# Mutating a minibinder against a GIY-YIG nuclease family protein

The target is a GIY-YIG nuclease family protein from Thermosphaera aggregans.

Target sequence: MSIREDALDSPGCYVLALIVSKNLEVKTRSSFFQIPKGVYFYVGSARGAGGVKARVFRHILRQGGRHWHIDYLLGAEEVYVSGFYAIPSQKEWDCEVEVARALSTALKPIPGFGCTDKVKDVSHLFECNHSLEDCLAIVYELLREKVREPSWFQNI

Starting binder sequence: NSKGRKLTEEEKRYIRELRRENGAEDVLVFQVPLDRATGEVAYLMELPGGEILWFEDTDDLLRALERYVEEHR

Predicted structure:
Amino acid sequence: MSIREDALDSPGCYVLALIVSKNLEVKTRSSFFQIPKGVYFYVGSARGAGGVKARVFRHILRQGGRHWHIDYLLGAEEVYVSGFYAIPSQKEWDCEVEVARALSTALKPIPGFGCTDKVKDVSHLFECNHSLEDCLAIVYELLREKVREPSWFQNI
Amino acid sequence: NSKGRKLTEEEKRYIRELRRENGAEDVLVFQVPLDRATGEVAYLMELPGGEILWFEDTDDLLRALERYVEEHR
Repeated sequence: MSIREDALDSPGCYVLALIVSKNLEVKTRSSFFQIPKGVYFYVGSARGAGGVKARVFRHILRQGGRHWHIDYLLGAEEVYVSGFYAIPSQKEWDCEVEVARALSTALKPIPGFGCTDKVKDVSHLFECNHSLEDCLAIVYELLREKVREPSWFQNI
Repeated sequence: NSKGRKLTEEEKRYIRELRRENGAEDVLVFQVPLDRATGEVAYLMELPGGEILWFEDTDDLLRALERYVEEHR
């Protein structure tokens, strides 16, 4: 039980599960993305004192300015955060890069999304062309190859 | 005994409406798997200010949220 709270309070990365209820065009300061209706997974990291909790709760509550590509996407009312996986950081392991690589083996990337600081990555936003339930199961299995027990938090 | 019980869709709607109607949408509630073999779940409630409450008894979650909104009217 406390291990799930530790995953929230620790530095690490997270995977947001998103439902996009209609086709969107997302325009940032420097980029433009076409986001078809569907199920999506966004990979982010939190290195600050508040850990994964502070970063993810900022996303869910839509608090803060337009800094990251994800902020622009979440600004659309048609985007619902269904929940997230929390993944504690490990030394010698770039969680965000490793998780993005894992998702890319089975999900369709939105090229260039969320990669300003990680120019070698193809994307940190991935489209899943299945039901939310099936997509969650796919992602869980991919994450389990990287971490012993990925922690799922379903937004109520 | 409501240990490990999932909220019904009606209860989820009730929780969302309760928070909205009382200005408590900054109280977050998450469902977390407790036992994947049985399908049992627990609930995590995060209060403004960062306090996290853990509930393995689903009726206790409902009571805690109702108490919170009453005390912060």

All structures and outcomes here are computed, with each mutant judged by a prediction of its interface rather than by experiment.

1. Q: The binder's Arg19 hydrogen-bonds to the backbone of target Ile156, and its Leu44 rests on target Phe153. How does R19N/L44Y compare with the starting binder, the first working design?

A: It scores below it. Asn19 makes no lasting contact, probably being too short, and Tyr44 lies against target Glu5 and Leu8 instead of Phe153. Either loss could be responsible.

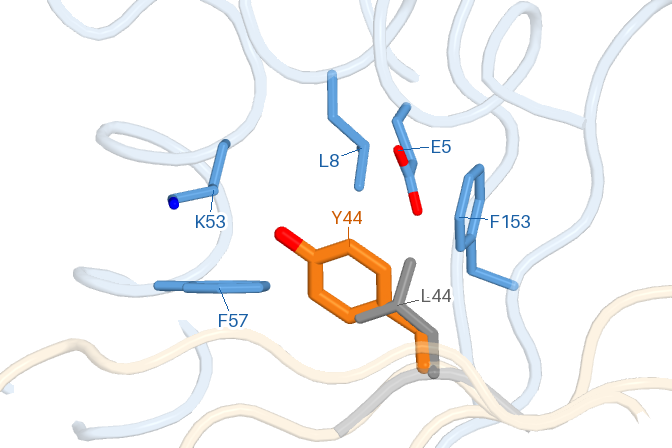
L44Y near target Glu5, Leu8 and Phe153, with the old side chain gray, the new one orange and target residues blue. Here and below, any dashes link polar atoms that lie close in one sampled model; the text counts only contacts that most of the models share.

2. Q: On the binder's second strand, Tyr43 touches target Ile156 and Leu44 touches target Phe153. What does Y43A/L44P do?

A: The mutant scores far below the working design, with no reliable placement on the target. Alanine removes an aromatic ring and proline a backbone hydrogen-bond donor, so the binder's sheet may suffer.

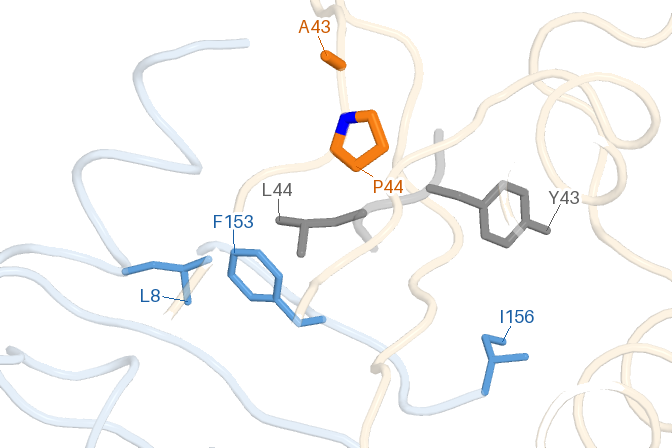
Y43A/L44P overlaid on the earlier pose, with target Leu8, Phe153 and Ile156.

3. Q: Binder Ile15, in the first helix, grazes target Ile156, while Leu28, on the first strand, sits against target Phe57 and Leu61. How does I15A/L28R fare?

A: It scores far below the working design. Ala15 loses touch with the target. Arg28 keeps Leu61 and hydrogen-bonds to target Asn155 but leaves Phe57, suggesting that a new polar bond cannot make up for lost hydrophobic packing.

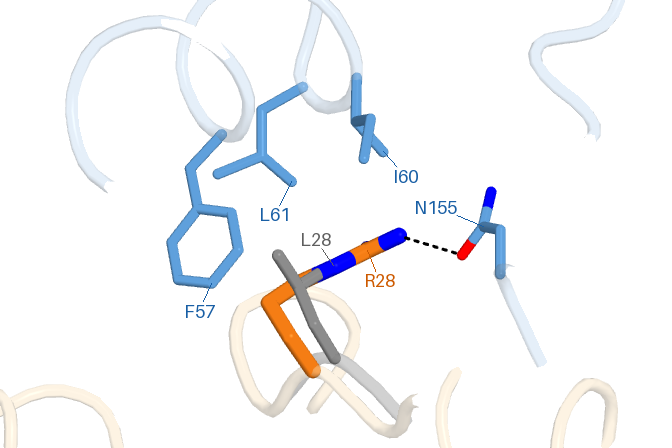
L28R with target Phe57, Ile60, Leu61 and Asn155.

4. Q: Binder Phe30 nestles among target Phe57, Ile60, Phe84, Phe153, Gln154 and Asn155, and third-strand Trp54 meets target Met1 and Arg4. What follows from F30H/W54Y?

A: This mutant scores below the working design. His30 loses Phe57 and Ile60, and Tyr54 keeps only Met1. A smaller, more polar ring probably suits the largely hydrophobic pocket less well, though Tyr54 may contribute.

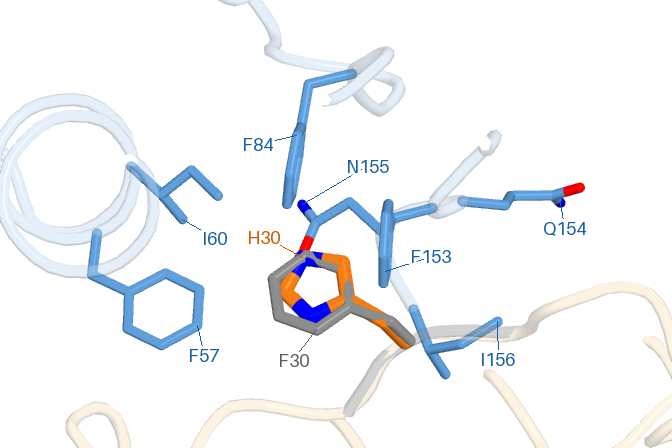
F30H among target Phe57, Ile60, Phe84 and Phe153.

5. Q: Binder Ile15 brushes target Ile156, whose backbone accepts a hydrogen bond from binder Arg19. Where does I15W/R19L land?

A: It scores far below the working design. Neither new residue holds a contact, and binder Gln31 also comes away from Ile156. Leucine cannot supply arginine's hydrogen bond, and tryptophan may crowd the helix.

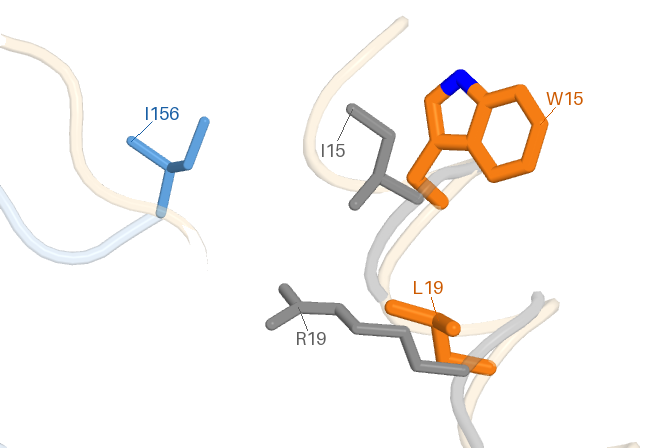
I15W/R19L beside target Ile156.

6. Q: Binder Lys12, in the first helix, leans on target Ile156, and Phe30 occupies the pocket by target Phe57 and Phe153. What is the effect of K12R/F30K?

A: The mutant scores far below the working design, and its position on the target is uncertain. Putting lysine's charge among aromatic rings seems a likelier cause than the conservative change at 12.

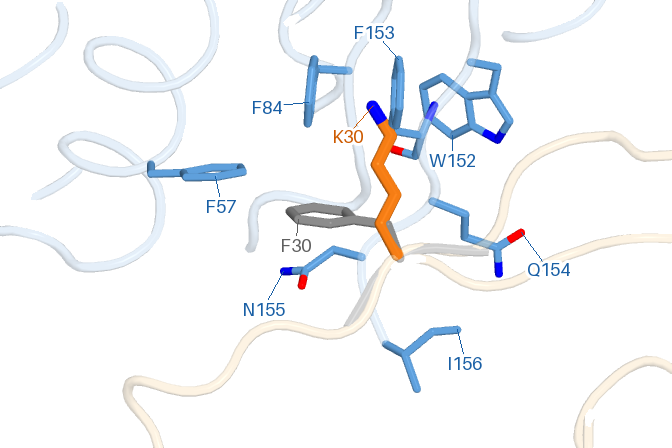
F30K overlaid on the earlier pose, with target Phe57, Phe84 and Phe153.

7. Q: Binder Leu28 covers target Phe57 and Leu61, next to Phe30 in its pocket. How does L28F/F30W compare?

A: The pair scores far below the working design. Trp30 keeps all of phenylalanine's partners, while Phe28 trades Phe57 for target Ile60. These contacts hardly explain so large a drop, although two enlarged neighbours may fit poorly.

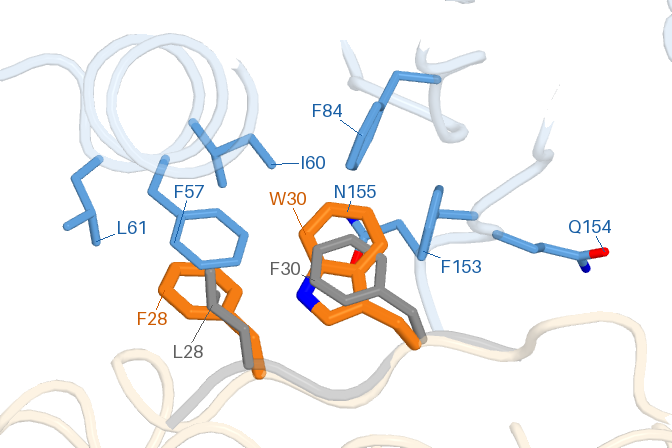
L28F/F30W with target Phe57, Ile60, Leu61 and Phe153.

8. Q: Binder Phe30 fills the pocket, and third-strand Ile52 lies against target Lys53. What happens with F30M/I52M?

A: It scores about level with the working design and is not kept. Both methionines retain their predecessors' partners. The pocket appears to accept a flexible hydrophobic side chain of similar size, so a ring is not essential.

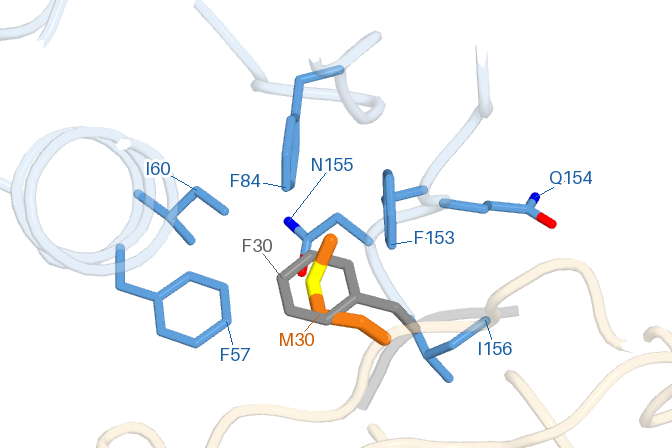
F30M among target Phe57, Ile60, Phe84 and Phe153.

9. Q: Binder Lys12 touches target Ile156, and the backbone of first-strand Pro33 hydrogen-bonds to target Arg4. What does K12I/P33S bring?

A: This mutant scores above the working design and replaces it. Ile12 stays on Ile156, joined by binder Leu7 and Ile15, and binder Arg16 bonds to target Tyr80. Ser33 pairs backbone to backbone with target Trp152. Isoleucine may make a better hydrophobic partner, and serine, with the backbone NH that proline lacks, may extend the strand pairing. Their contributions cannot be separated.

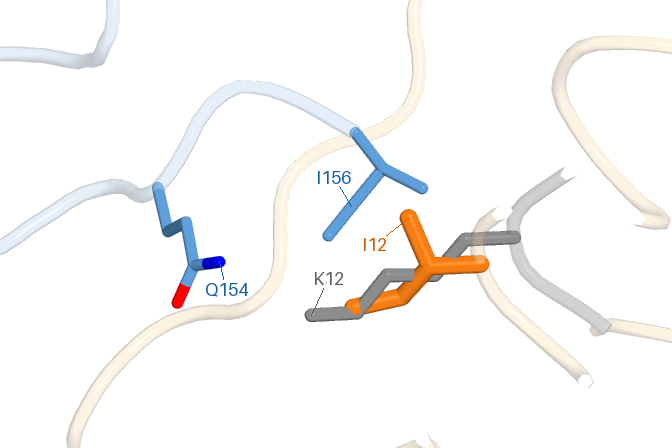
K12I beside target Gln154 and Ile156.

10. Q: Binder Arg16 hydrogen-bonds to target Tyr80 and touches target Ile156. First-strand Val29 meets Ile156 through both packing and backbone pairing. How does R16L/V29T fare?

A: It scores far below the working design, yielding no trustworthy complex. Leucine cannot make the bond to Tyr80, and threonine brings a hydroxyl to a hydrophobic contact. Either could be costly.

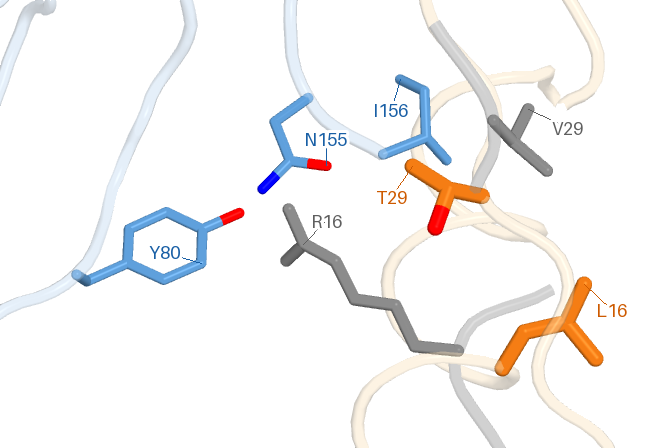
R16L/V29T overlaid on the earlier pose, with target Tyr80, Asn155 and Ile156.

11. Q: Binder Leu34, on the first strand, rests against target Arg4, while loop residue Glu56 has no regular partner on the target. What comes of L34V/E56D?

A: The mutant scores far below the working design and cannot be placed with confidence. Shorter, branched valine might disturb the strand, but the known contacts leave the size of the drop unexplained.

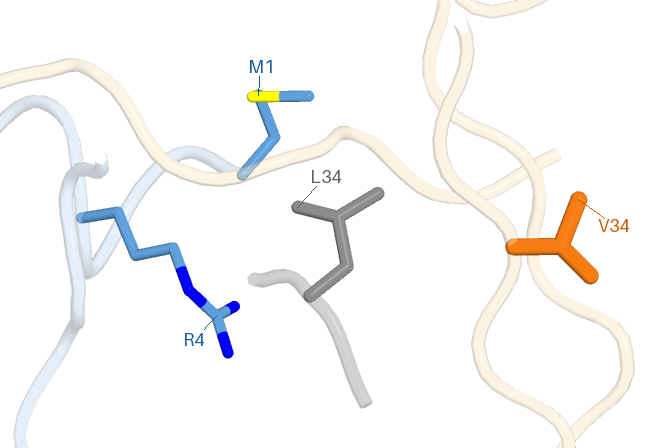
L34V overlaid on the earlier pose, with target Met1 and Arg4.

12. Q: Binder Gln31 pairs with the backbone of target Gln154, makes a further hydrogen bond to it and touches target Ile156. Second-strand Glu46 lies on target Phe57. What does Q31A/E46V do?

A: It scores much the same, so the working design stays. Ala31 loses the extra bond but keeps the backbone pairing and Ile156, and Val46 still meets Phe57. At 31, the backbone seems to matter more than the side chain.

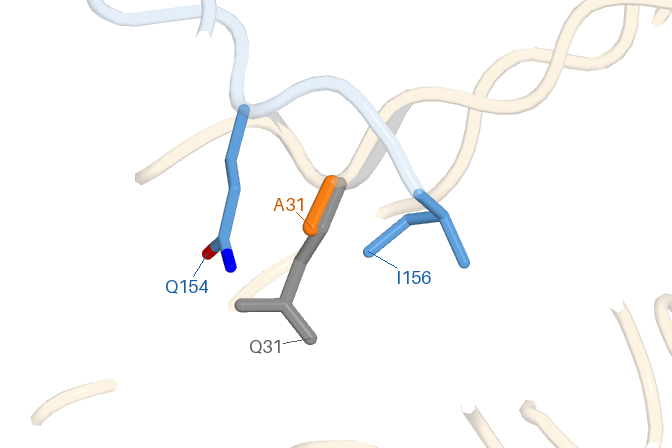
Q31A with target Gln154 and Ile156.

13. Q: Binder Asp26, in a loop, skims target Leu61, and Leu28 lies on target Phe57 and Leu61. How does D26E/L28E compare?

A: It scores far below the working design. Glu26 has no lasting contact, and Glu28 only grazes target Leu61 and Asn155. As with arginine earlier, a charge at 28 probably suits this hydrophobic patch poorly.

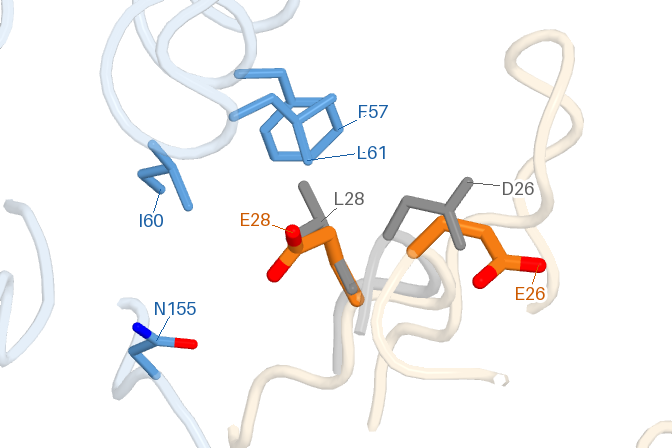
D26E/L28E with target Phe57, Ile60, Leu61 and Asn155.

14. Q: Binder Ile12 sits against target Ile156, and Ile52 against target Lys53. What is the result of I12M/I52E?

A: The mutant scores far below the working design, with no dependable docking. Glutamate might seem a match for Lys53, but position 52 has tolerated methionine and may need a hydrophobic side chain. Met12 could share the blame.

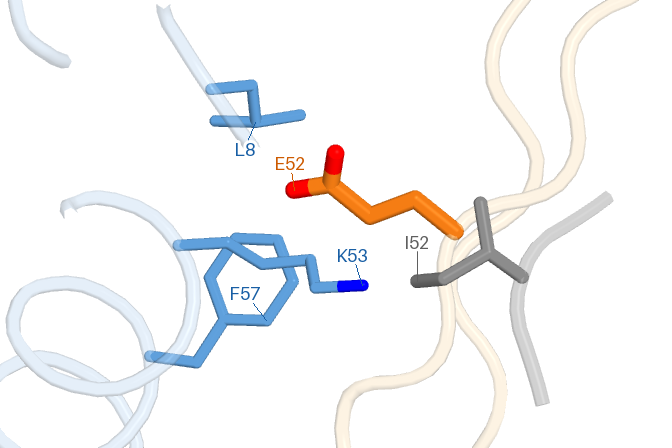
I52E overlaid on the earlier pose, with target Leu8, Lys53 and Phe57.

15. Q: Binder Glu46 contacts target Phe57, and Glu56 has no steady partner on the target. Where does E46R/E56D land?

A: It scores above the working design and takes its place. Arg46 stays on Phe57, which binder Ile52 now also reaches. Asp56 forms a salt bridge with target Arg4, while binder Leu34 leaves that residue. The bridge and arginine's affinity for aromatic rings are both plausible reasons for the predicted gain. E56D also appeared in mutant 11, which now casts more suspicion on L34V.

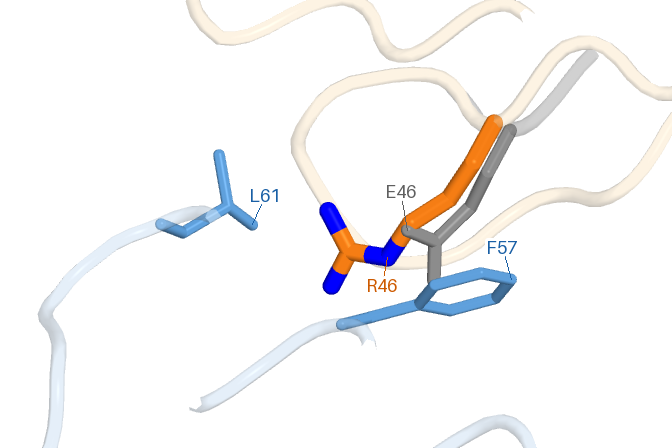
E46R with target Phe57 and Leu61.

16. Q: Binder Val29 pairs with and packs against target Ile156, and Arg46 lies on target Phe57. How does V29P/R46L fare?

A: This pair scores far below the working design. Pro29 keeps both kinds of contact, and Leu46 touches target Lys53 and Phe57. However, binder Arg19 loses its bond to Ile156, and Arg16 shifts its backbone bond from target Asn155 to Ile156. Since valine was tolerated at 46, strand distortion by proline is the likelier cause.

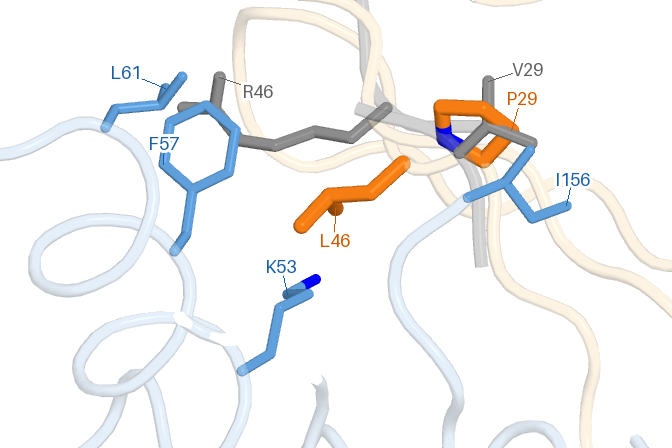
V29P/R46L with target Lys53, Phe57, Leu61 and Ile156.

17. Q: Binder Arg36, in a loop, rests on target Tyr140, and Trp54 on target Arg4. What does R36V/W54Y do?

A: It scores on a par with the working design and is not adopted. Val36 keeps Tyr140, and Tyr54 moves to target Glu5. Binder Leu44 and Ile52 leave target Phe57 and the Asp56 salt bridge disappears, so these contacts seem dispensable here. Tolerance of Tyr54 also points toward His30 as the problem in mutant 4.

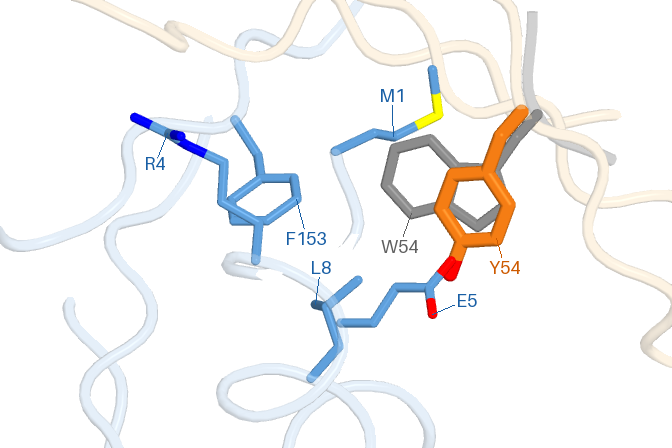
W54Y with target Met1, Arg4, Glu5, Leu8 and Phe153.

The best design is mutant 15, which carries K12I/P33S/E46R/E56D. It scores far above the starting binder, and its interface is predicted with confidence.

Final binder sequence: NSKGRKLTEEEIRYIRELRRENGAEDVLVFQVSLDRATGEVAYLMRLPGGEILWFDDTDDLLRALERYVEEHR

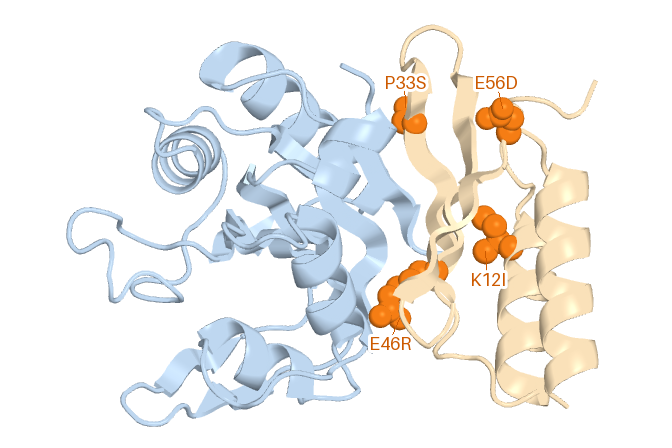
The final complex, with the target pale blue, the binder pale orange and side chains that differ from the start as orange spheres.

The predictions favor a binder whose first strand pairs with the end of the target chain, joining binder positions 29, 31 and 33 to target Ile156, Gln154 and Trp152. Valine suits 29, glutamine or alanine 31, and serine 33. Position 30 wants phenylalanine or methionine for the pocket lined by target Phe57, Ile60, Phe84 and Phe153, with leucine at 28 covering target Phe57 and Leu61.

Around target Ile156, the favored arrangement is isoleucine at binder positions 12 and 15, with arginines at 16 and 19 bonding to target Tyr80 and the nearby backbone. Binder Arg46 and a hydrophobic residue at 52 suit target Phe57, while Asp56 can pair with target Arg4. Binder positions 36 and 54 appear more forgiving.

Although every mutation was tested in a pair, the predictions argue against charges at binder positions 28, 30 and 52, enlarging 28 and 30 together, proline at 29 or 44, valine at 34, and replacing the arginines at 16 and 19.